A binder for the lipocalin-like domain-containing protein from Muribaculaceae faces a chemically mixed site, where exposed hydrophobic side chains on β-strands lie among amides and charged groups. Covering the nonpolar parts releases water, but any polar group buried along with them needs a new partner. The structures and binding effects described here all come from computation, and none is an experimental measurement.

The target sequence is: MKNFRISLLLLGSLAVASCSHLSKEARQIIGTYYNPELSQTEPVMQLRKDATCTVTAMKPGVLTYSVDGNWDVANDSLIIELTPGSIHFDGDSTLIGDIPTRVARKIISHNDFSLQLESGGVSYLFQRRNE

The starting binder, a helical protein of 94 residues, is: DSEEYLEELYEAAKNGDVDKVLELLEKYKDDPVVSKLLDELKDAIKEGDAYKIGMAFMRILLYLMRKFKKGNPKKAADAAEVFAKKAEKYAKEQ

Computed backbone of the complex, before any changes:
């Protein structure tokens, strides 16, 4: 436990110092992202400069849940590692399915106000805010 | 040719030619999706809001590219970013 704890703290310290070391590509897409069809006020994804993130799933009027994690960009893909124990929800938790621990989405394009991702041949456009 | 149309649209947008962009988009006004987004774009230009201009225009570009099965998403994103800034300036100078 002590040696494992020290190794985790060393990795944690490197991760904290390296959290400001998001890849160059990742730094270009730091921001808060929305899907106005789901909510005008609640973000679906927050990509932070410290390499943390929050992903929110919404079924309006039924369930909203958020999961925290870490993110980066590799090989033109957004990579998110989720922490399932971090889940926060409002609604019927029995409707929450399996939460993947790793999500990868191809980045198709981005600019100051949008991010376009692709998964399974389906493309998604997210509204971007740098708040 | 839909590829040539998209390239003309990207070029007009990068030049900040608001009238030409609107003219090109009016060609697809019969499509209900384009009609709605074009109205949103026109409203955003009147407001002089680069963020709204860019999002409305980007949505139109991506829709047309999907409809035509042609075009380049990175070119579209770059064109939309440039257009938003130039159209905001155009609107405020009116």
């Amino acid at each position: 436990m002590k040696n494992f704890r020290i190794s985790l703290l060393l990795l944690g310290s490197l991760a904290v110092a390296s959290c400001s070391h998001l890849s160059k590509e990742a730094r270009q897409i730091i921001g808060t992202y929305y899907n106005p069809e789901l909510s005008q006020t609640e973000p679906v994804m927050q990509l932070r400069k410290d390499a943390t993130c929050t992903v929110t799933a919404m079924k309006p009027g039924v369930l909203t849940y958020s999961v925290d994690g870490n993110w980066d960009v590799a090989n033109d893909s957004l990579i998110i590692e989720l922490t399932p124990g971090s889940i926060h929800f409002d609604g019927d938790s029995t409707l929450i399915g399996d939460i993947p621990t790793r999500v990868a989405r191809k980045i198709i394009s981005h600019n100051d106000f949008s991010l376009q991702l692709e998964s399974g041949g389906v493309s998604y456009l997210f509204q971007r805010r740098n708040e | 040719d839909s590829e040539e149309y998209l390239e003309e649209l990207y070029e007009a947008a990068k030049n900040g030619d608001v009238d030409k962009v609107l003219e090109l988009l009016e060609k697809y006004k019969d499509d209900p999706v384009v009609s709605k987004l074009l109205d949103e774009l026109k409203d955003a230009i009147k407001e002089g809001d680069a963020y709204k201009i860019g999002m409305a225009f980007m949505r139109i570009l991506l829709y047309l590219m999907r409809k035509f099965k042609k075009g380049n998403p990175k070119k579209a994103a770059d064109a939309a970013e440039v257009f938003a800034k130039k159209a905001e300036k155009y609107a405020k100078e009116q």

The binder meets the target through helices 4 and 5. On helix 4, Y51 and M55 lie against target F113, while M58 and L62 cover target L125. Helix 5 runs past target N111 and D112. Every substitution below is in the binder and is judged against the working design, the best found up to that point.

The first design, A80T, is favored by the calculation. On helix 5, alanine rested against target F113, whereas threonine only grazes target N111. Elsewhere, binder A50 replaces M55 against that phenylalanine, and binder R59 forms a salt bridge with target E37, so the benefit may come from resettling the interface. This becomes the working design.

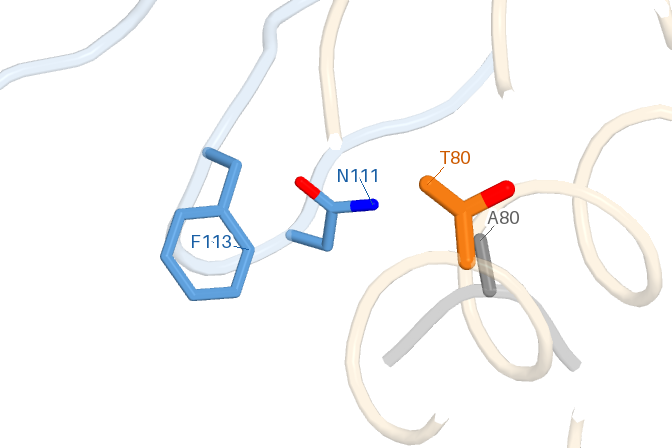
A80T near target N111 and F113, with the old side chain gray, the new one orange and target residues blue. Dashes in these pictures mark polar contacts in a single prediction; the text goes by what most predictions agree on, which may be fewer bonds.

V33K/Y51R/M58L is predicted to be helpful. The binder shifts, and R51, like the tyrosine before it, lies against target F113, but now hydrogen-bonds to the backbone of target D112 and R128. Arginine suits such a spot, having a nonpolar stem and a hydrogen-donating tip. Position 58 moves from target L125 to F113 and Q127, while position 33, on helix 3, makes no lasting contact. The credit cannot be divided, and all three are carried forward.

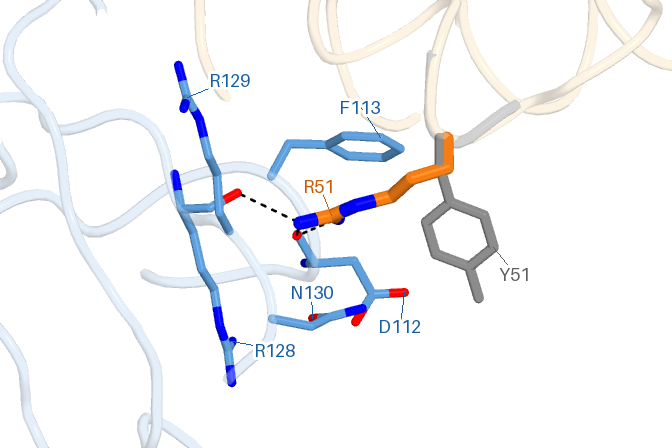
Y51R near target D112, F113 and R128, with the old binder superimposed on the new pose.

The calculation strongly disfavors R51F/M65E/R66I/A77L, and finds no reliable placement for it. Phenylalanine cannot make the side-chain hydrogen bonds of R51, and isoleucine cannot keep the salt bridge from binder R66 to target E37. Either loss could matter, as could added bulk at A77, whose backbone bonds to target N111. The working design stays.

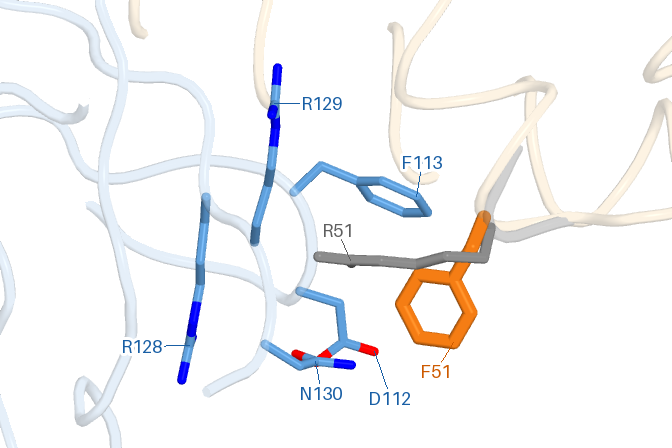
R51F near target D112, F113 and R128, overlaid on the earlier pose.

Y28Q/M55N/Y63R/T80V is favored. On helix 4, R63 keeps the tyrosine's contact with target E37 and adds a salt bridge, a plausible source of the gain. Valine, similar to threonine in shape but wholly nonpolar, retains the contact that position 80 by now makes with target F113. N55 gives up methionine's packing and backbone bond with target Q127, which gains a hydrogen bond from binder R59. Position 28 stays off the interface. All four enter the working design.

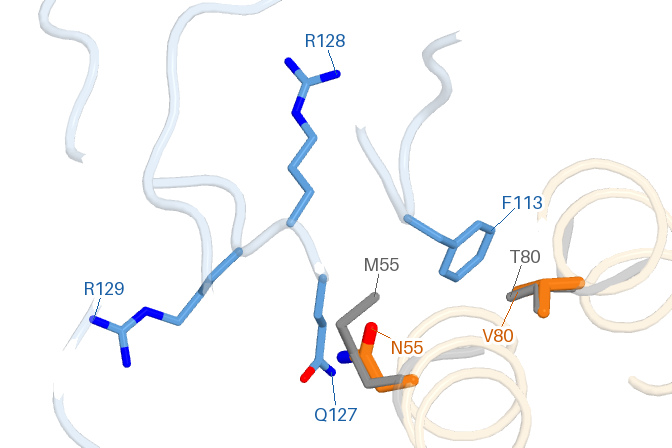
M55N and T80V near target F113, Q127 and R128.

V80E is predicted to be very harmful, leaving no dependable pose. Alanine, threonine and valine have all been accommodated beside target F113, so the likely trouble is a longer, charged side chain that is costly to strip of water. Valine is retained.

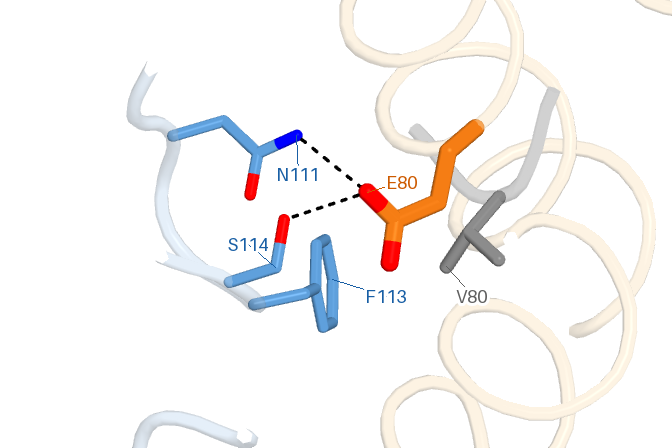
V80E near target N111, F113 and S114.

G54K/R66L/P73L is also strongly disfavored, and is set aside without a convincing complex. Lysine adds bulk where glycine just brushed target F113, L66 cannot pair with target E37, and L73 replaces the helix 5 proline resting on target L125. No single cause can be picked out.

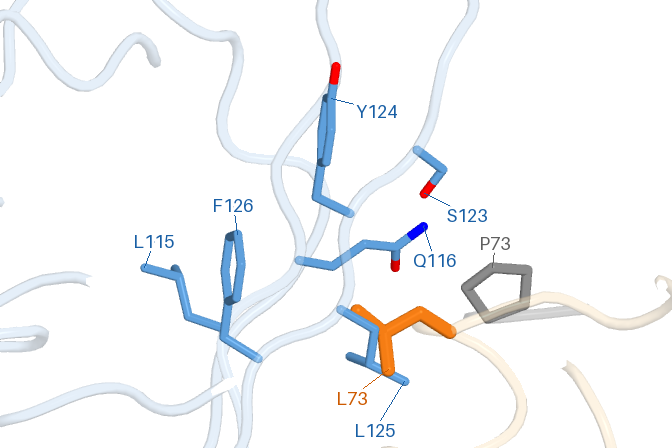
P73L near target Q116, S123 and L125, overlaid on the earlier pose.

Reversing a charge with R51E is predicted to be harmful. Arginine lay against target D112 and F113 and bonded to the D112 backbone; glutamate only skims target F113 and N130. A carboxylate cannot donate a hydrogen bond to a carbonyl, and probably sits poorly near an aspartate. R51 stays.

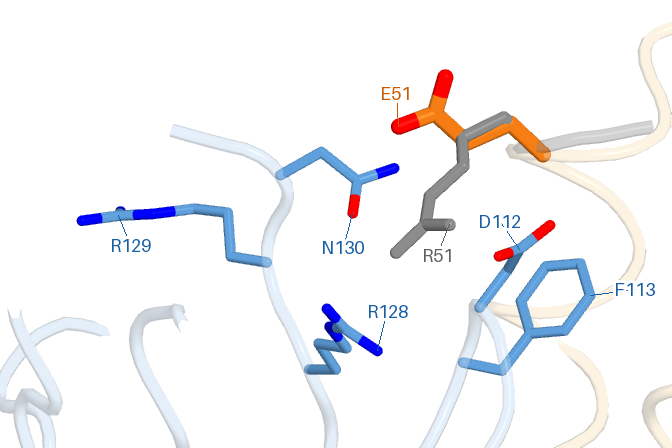
R51E near target D112, F113 and N130.

For R66Q, the prediction is severe harm. Glutamine still touches target E37, but the salt bridge is gone. Because this substitution stands alone, it suggests that helix 4 needs the charge here, and that contact is not enough. Arginine is kept.

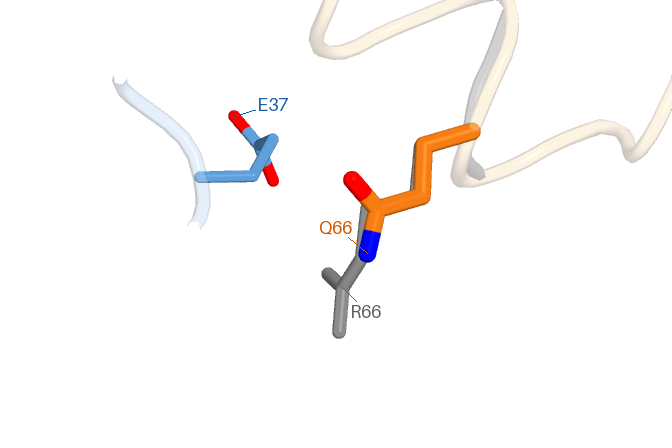
R66Q beside target E37.

R63L/R66Y/P73I is heavily disfavored and yields no trustworthy placement. Both arginines that paired with target E37 become neutral, which could explain the result whatever isoleucine does near target L125. None of these substitutions is adopted.

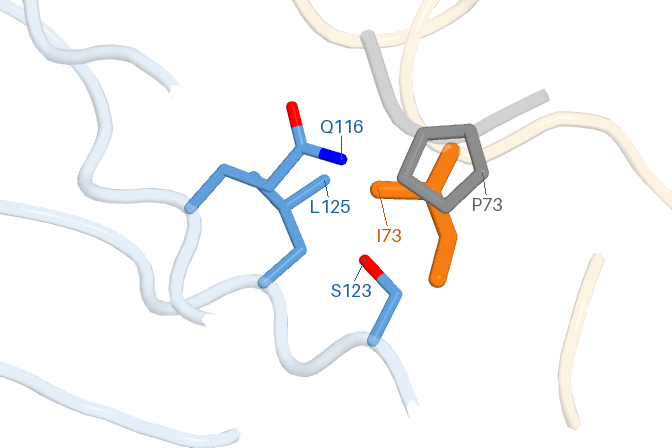
P73I near target Q116, S123 and L125.

The calculation strongly disfavors L58E, again without a settled pose. Leucine lay against target Q127, on the strand that also carries L125, and a carboxylate would probably lose water there without finding adequate partners. Leucine remains.

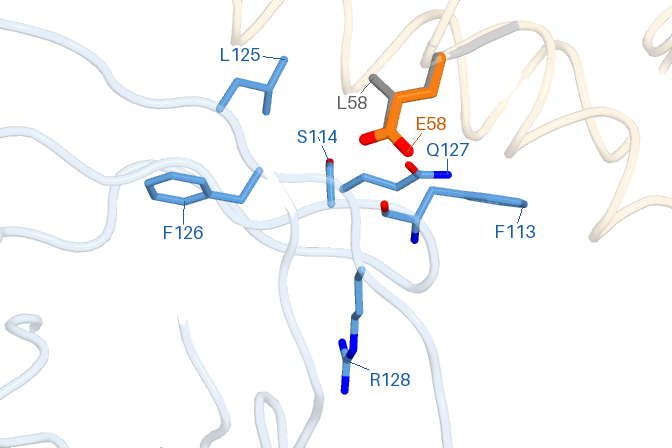
L58E near target F113, L125 and Q127, overlaid on the earlier pose.

A50E/R51N/N55Y is predicted to be very harmful. Tyrosine gains packing on target F113, which position 50 still only brushes. The short N51, however, loses arginine's hold on target D112, and binder R59 loses its hydrogen bond to target Q40. These losses seem to outweigh the aromatic contact, and the working design is unchanged.

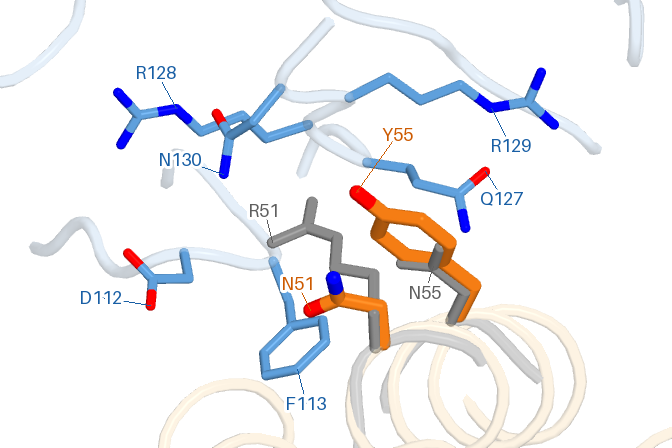
N55Y and R51N near target D112, F113 and Q127.

N55L/P73F/K74E is disfavored by a wide margin. Phenylalanine extends proline's contact with target L125 to Q116, S123 and Y124. L55 and E74 make backbone hydrogen bonds to target Q127 and Q116, respectively, where their predecessors made only slight contact. These richer contacts do not explain the outcome, and the set is dropped.

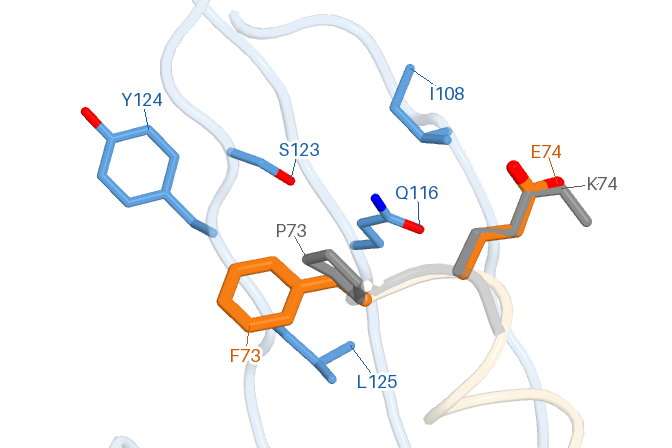
P73F and K74E near target Q116, S123, Y124 and L125.

With L58H/M65F/A76L/A77H, the predicted harm is large and no reliable complex emerges. Histidine replaces the leucine against target Q127, and the other substitutions enlarge residues close to target L125 and N111. Crowding between the helices and the strands is a reasonable guess. The working design stands.

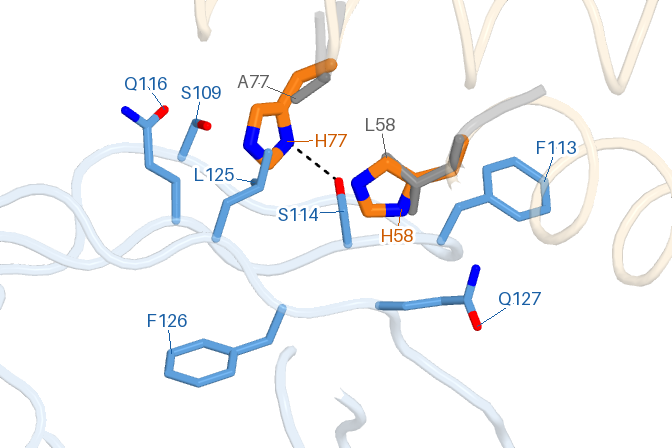
A77H and L58H near target S109, F113, L125 and Q127.

L58M, which restores the starting residue, is strongly disfavored. Methionine reaches target S114 and L125 as well as Q127, and binder N55 gains a backbone bond to that glutamine. The contacts offer no explanation, though leucine's compact, less flexible shape may fit this pose better. L58 is kept.

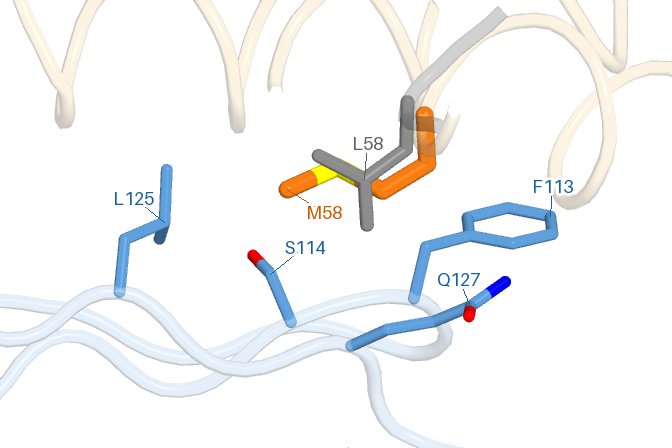
L58M near target S114, L125 and Q127.

G54S/L58R/R66H/P73V is predicted to do great harm, with no credible pose. It puts a charge in leucine's place against target Q127, removes an arginine from target E37, and alters the small residues near target F113 and L125. The changes at 58 and 66 are the likeliest causes, given the single substitutions there. None is carried forward.

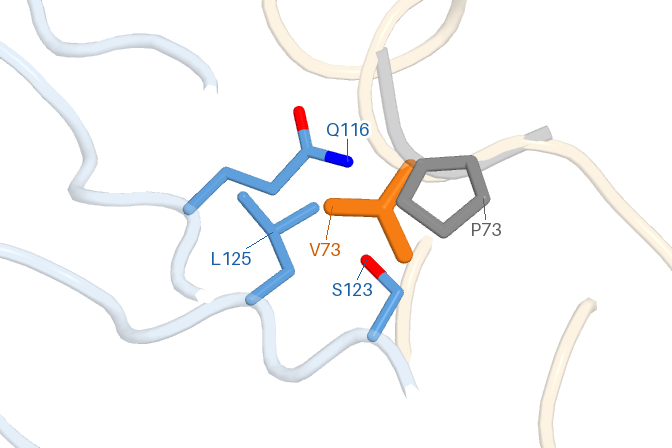
P73V near target Q116, S123 and L125, overlaid on the earlier pose.

The calculation disfavors K74R. This helix 5 lysine grazed target Q116, whereas arginine lies against target S109. The charge is preserved, and the new contact gives no clear reason for the decline. Lysine stays.

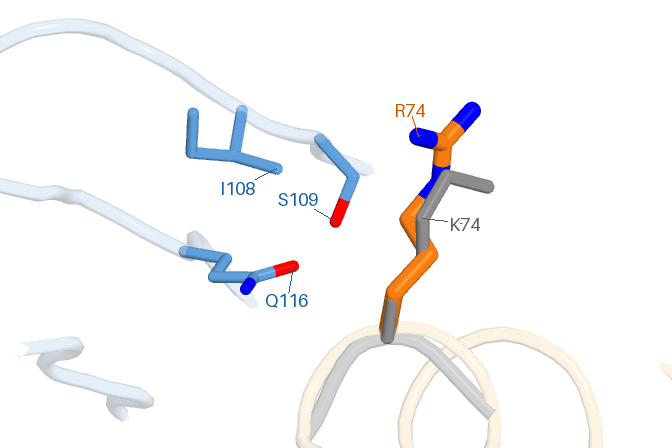
K74R near target I108, S109 and Q116.

R59K/M65L/R66E is predicted to be very harmful. R59 touched target P36 and hydrogen-bonded to target Q40 and Q127; lysine keeps only packing on Q127 and brings its charge near target R129. E66 trades the salt bridge for an acid against target E37, while position 65 still just brushes target L125. Both arginine losses may contribute, and the set is not adopted.

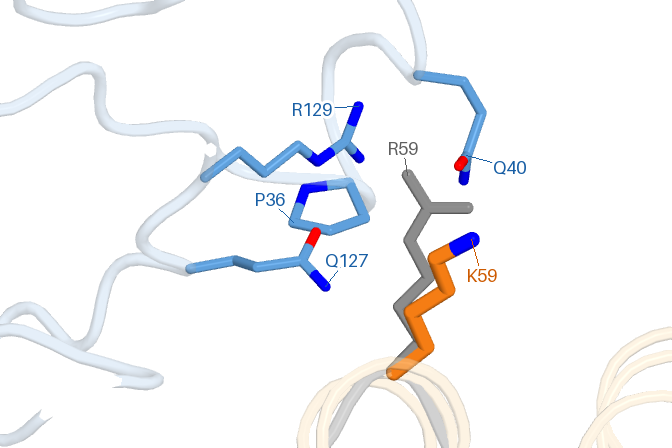
R59K near target P36, Q40, Q127 and R129.

R63N is strongly disfavored. The short, neutral asparagine hardly reaches target E37 and forms no salt bridge. Although R66 is still present, one arginine appears insufficient to replace the pair, so R63 is retained.

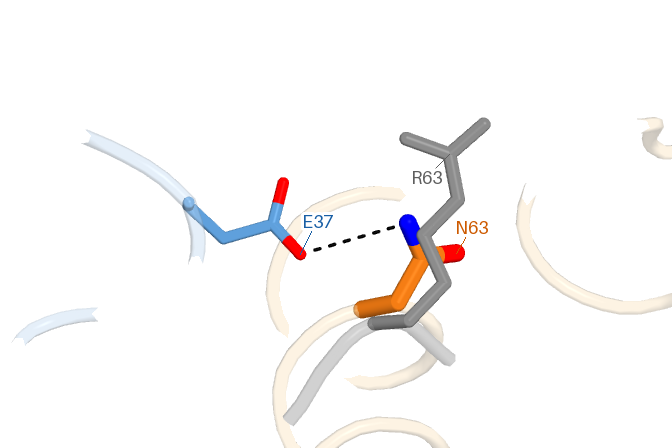
R63N beside target E37.

The best design overall combines A80T, V33K/Y51R/M58L and Y28Q/M55N/Y63R/T80V, ending with valine at 80. The calculation greatly favors it over the start and models its interface with confidence.

Its sequence is: DSEEYLEELYEAAKNGDVDKVLELLEKQKDDPKVSKLLDELKDAIKEGDARKIGNAFLRILLRLMRKFKKGNPKKAADAVEVFAKKAEKYAKEQ

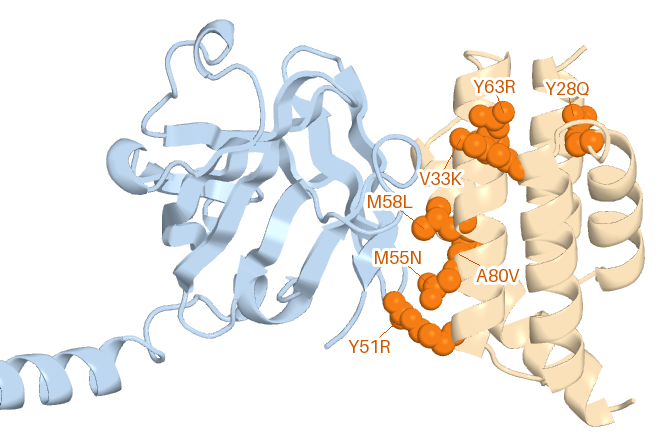
The final complex, with the target pale blue, the binder pale orange and side chains that differ from the start as orange spheres.

For this target, the predictions favor arginines along helix 4 of the binder. R63 and R66 both pair with target E37, and R51 bonds to the D112 backbone while lying on F113. R59 links target Q40 and Q127, though it was never changed alone. The favored nonpolar residues are modest in size: L58 against target Q127, V80 and A84 against F113, and L62 and P73 against L125. Binder A77 and E81 complete the interface at target N111, and the evidence for keeping P73 and A77 comes only from combined substitutions.

The predictions argue against neutralizing either arginine at target E37, placing acids at binder positions 51, 58 or 80, and making even the conservative exchanges L58M or K74R. On this surface, well-placed charges and compact side chains are expected to serve better than simply enlarging the area of contact.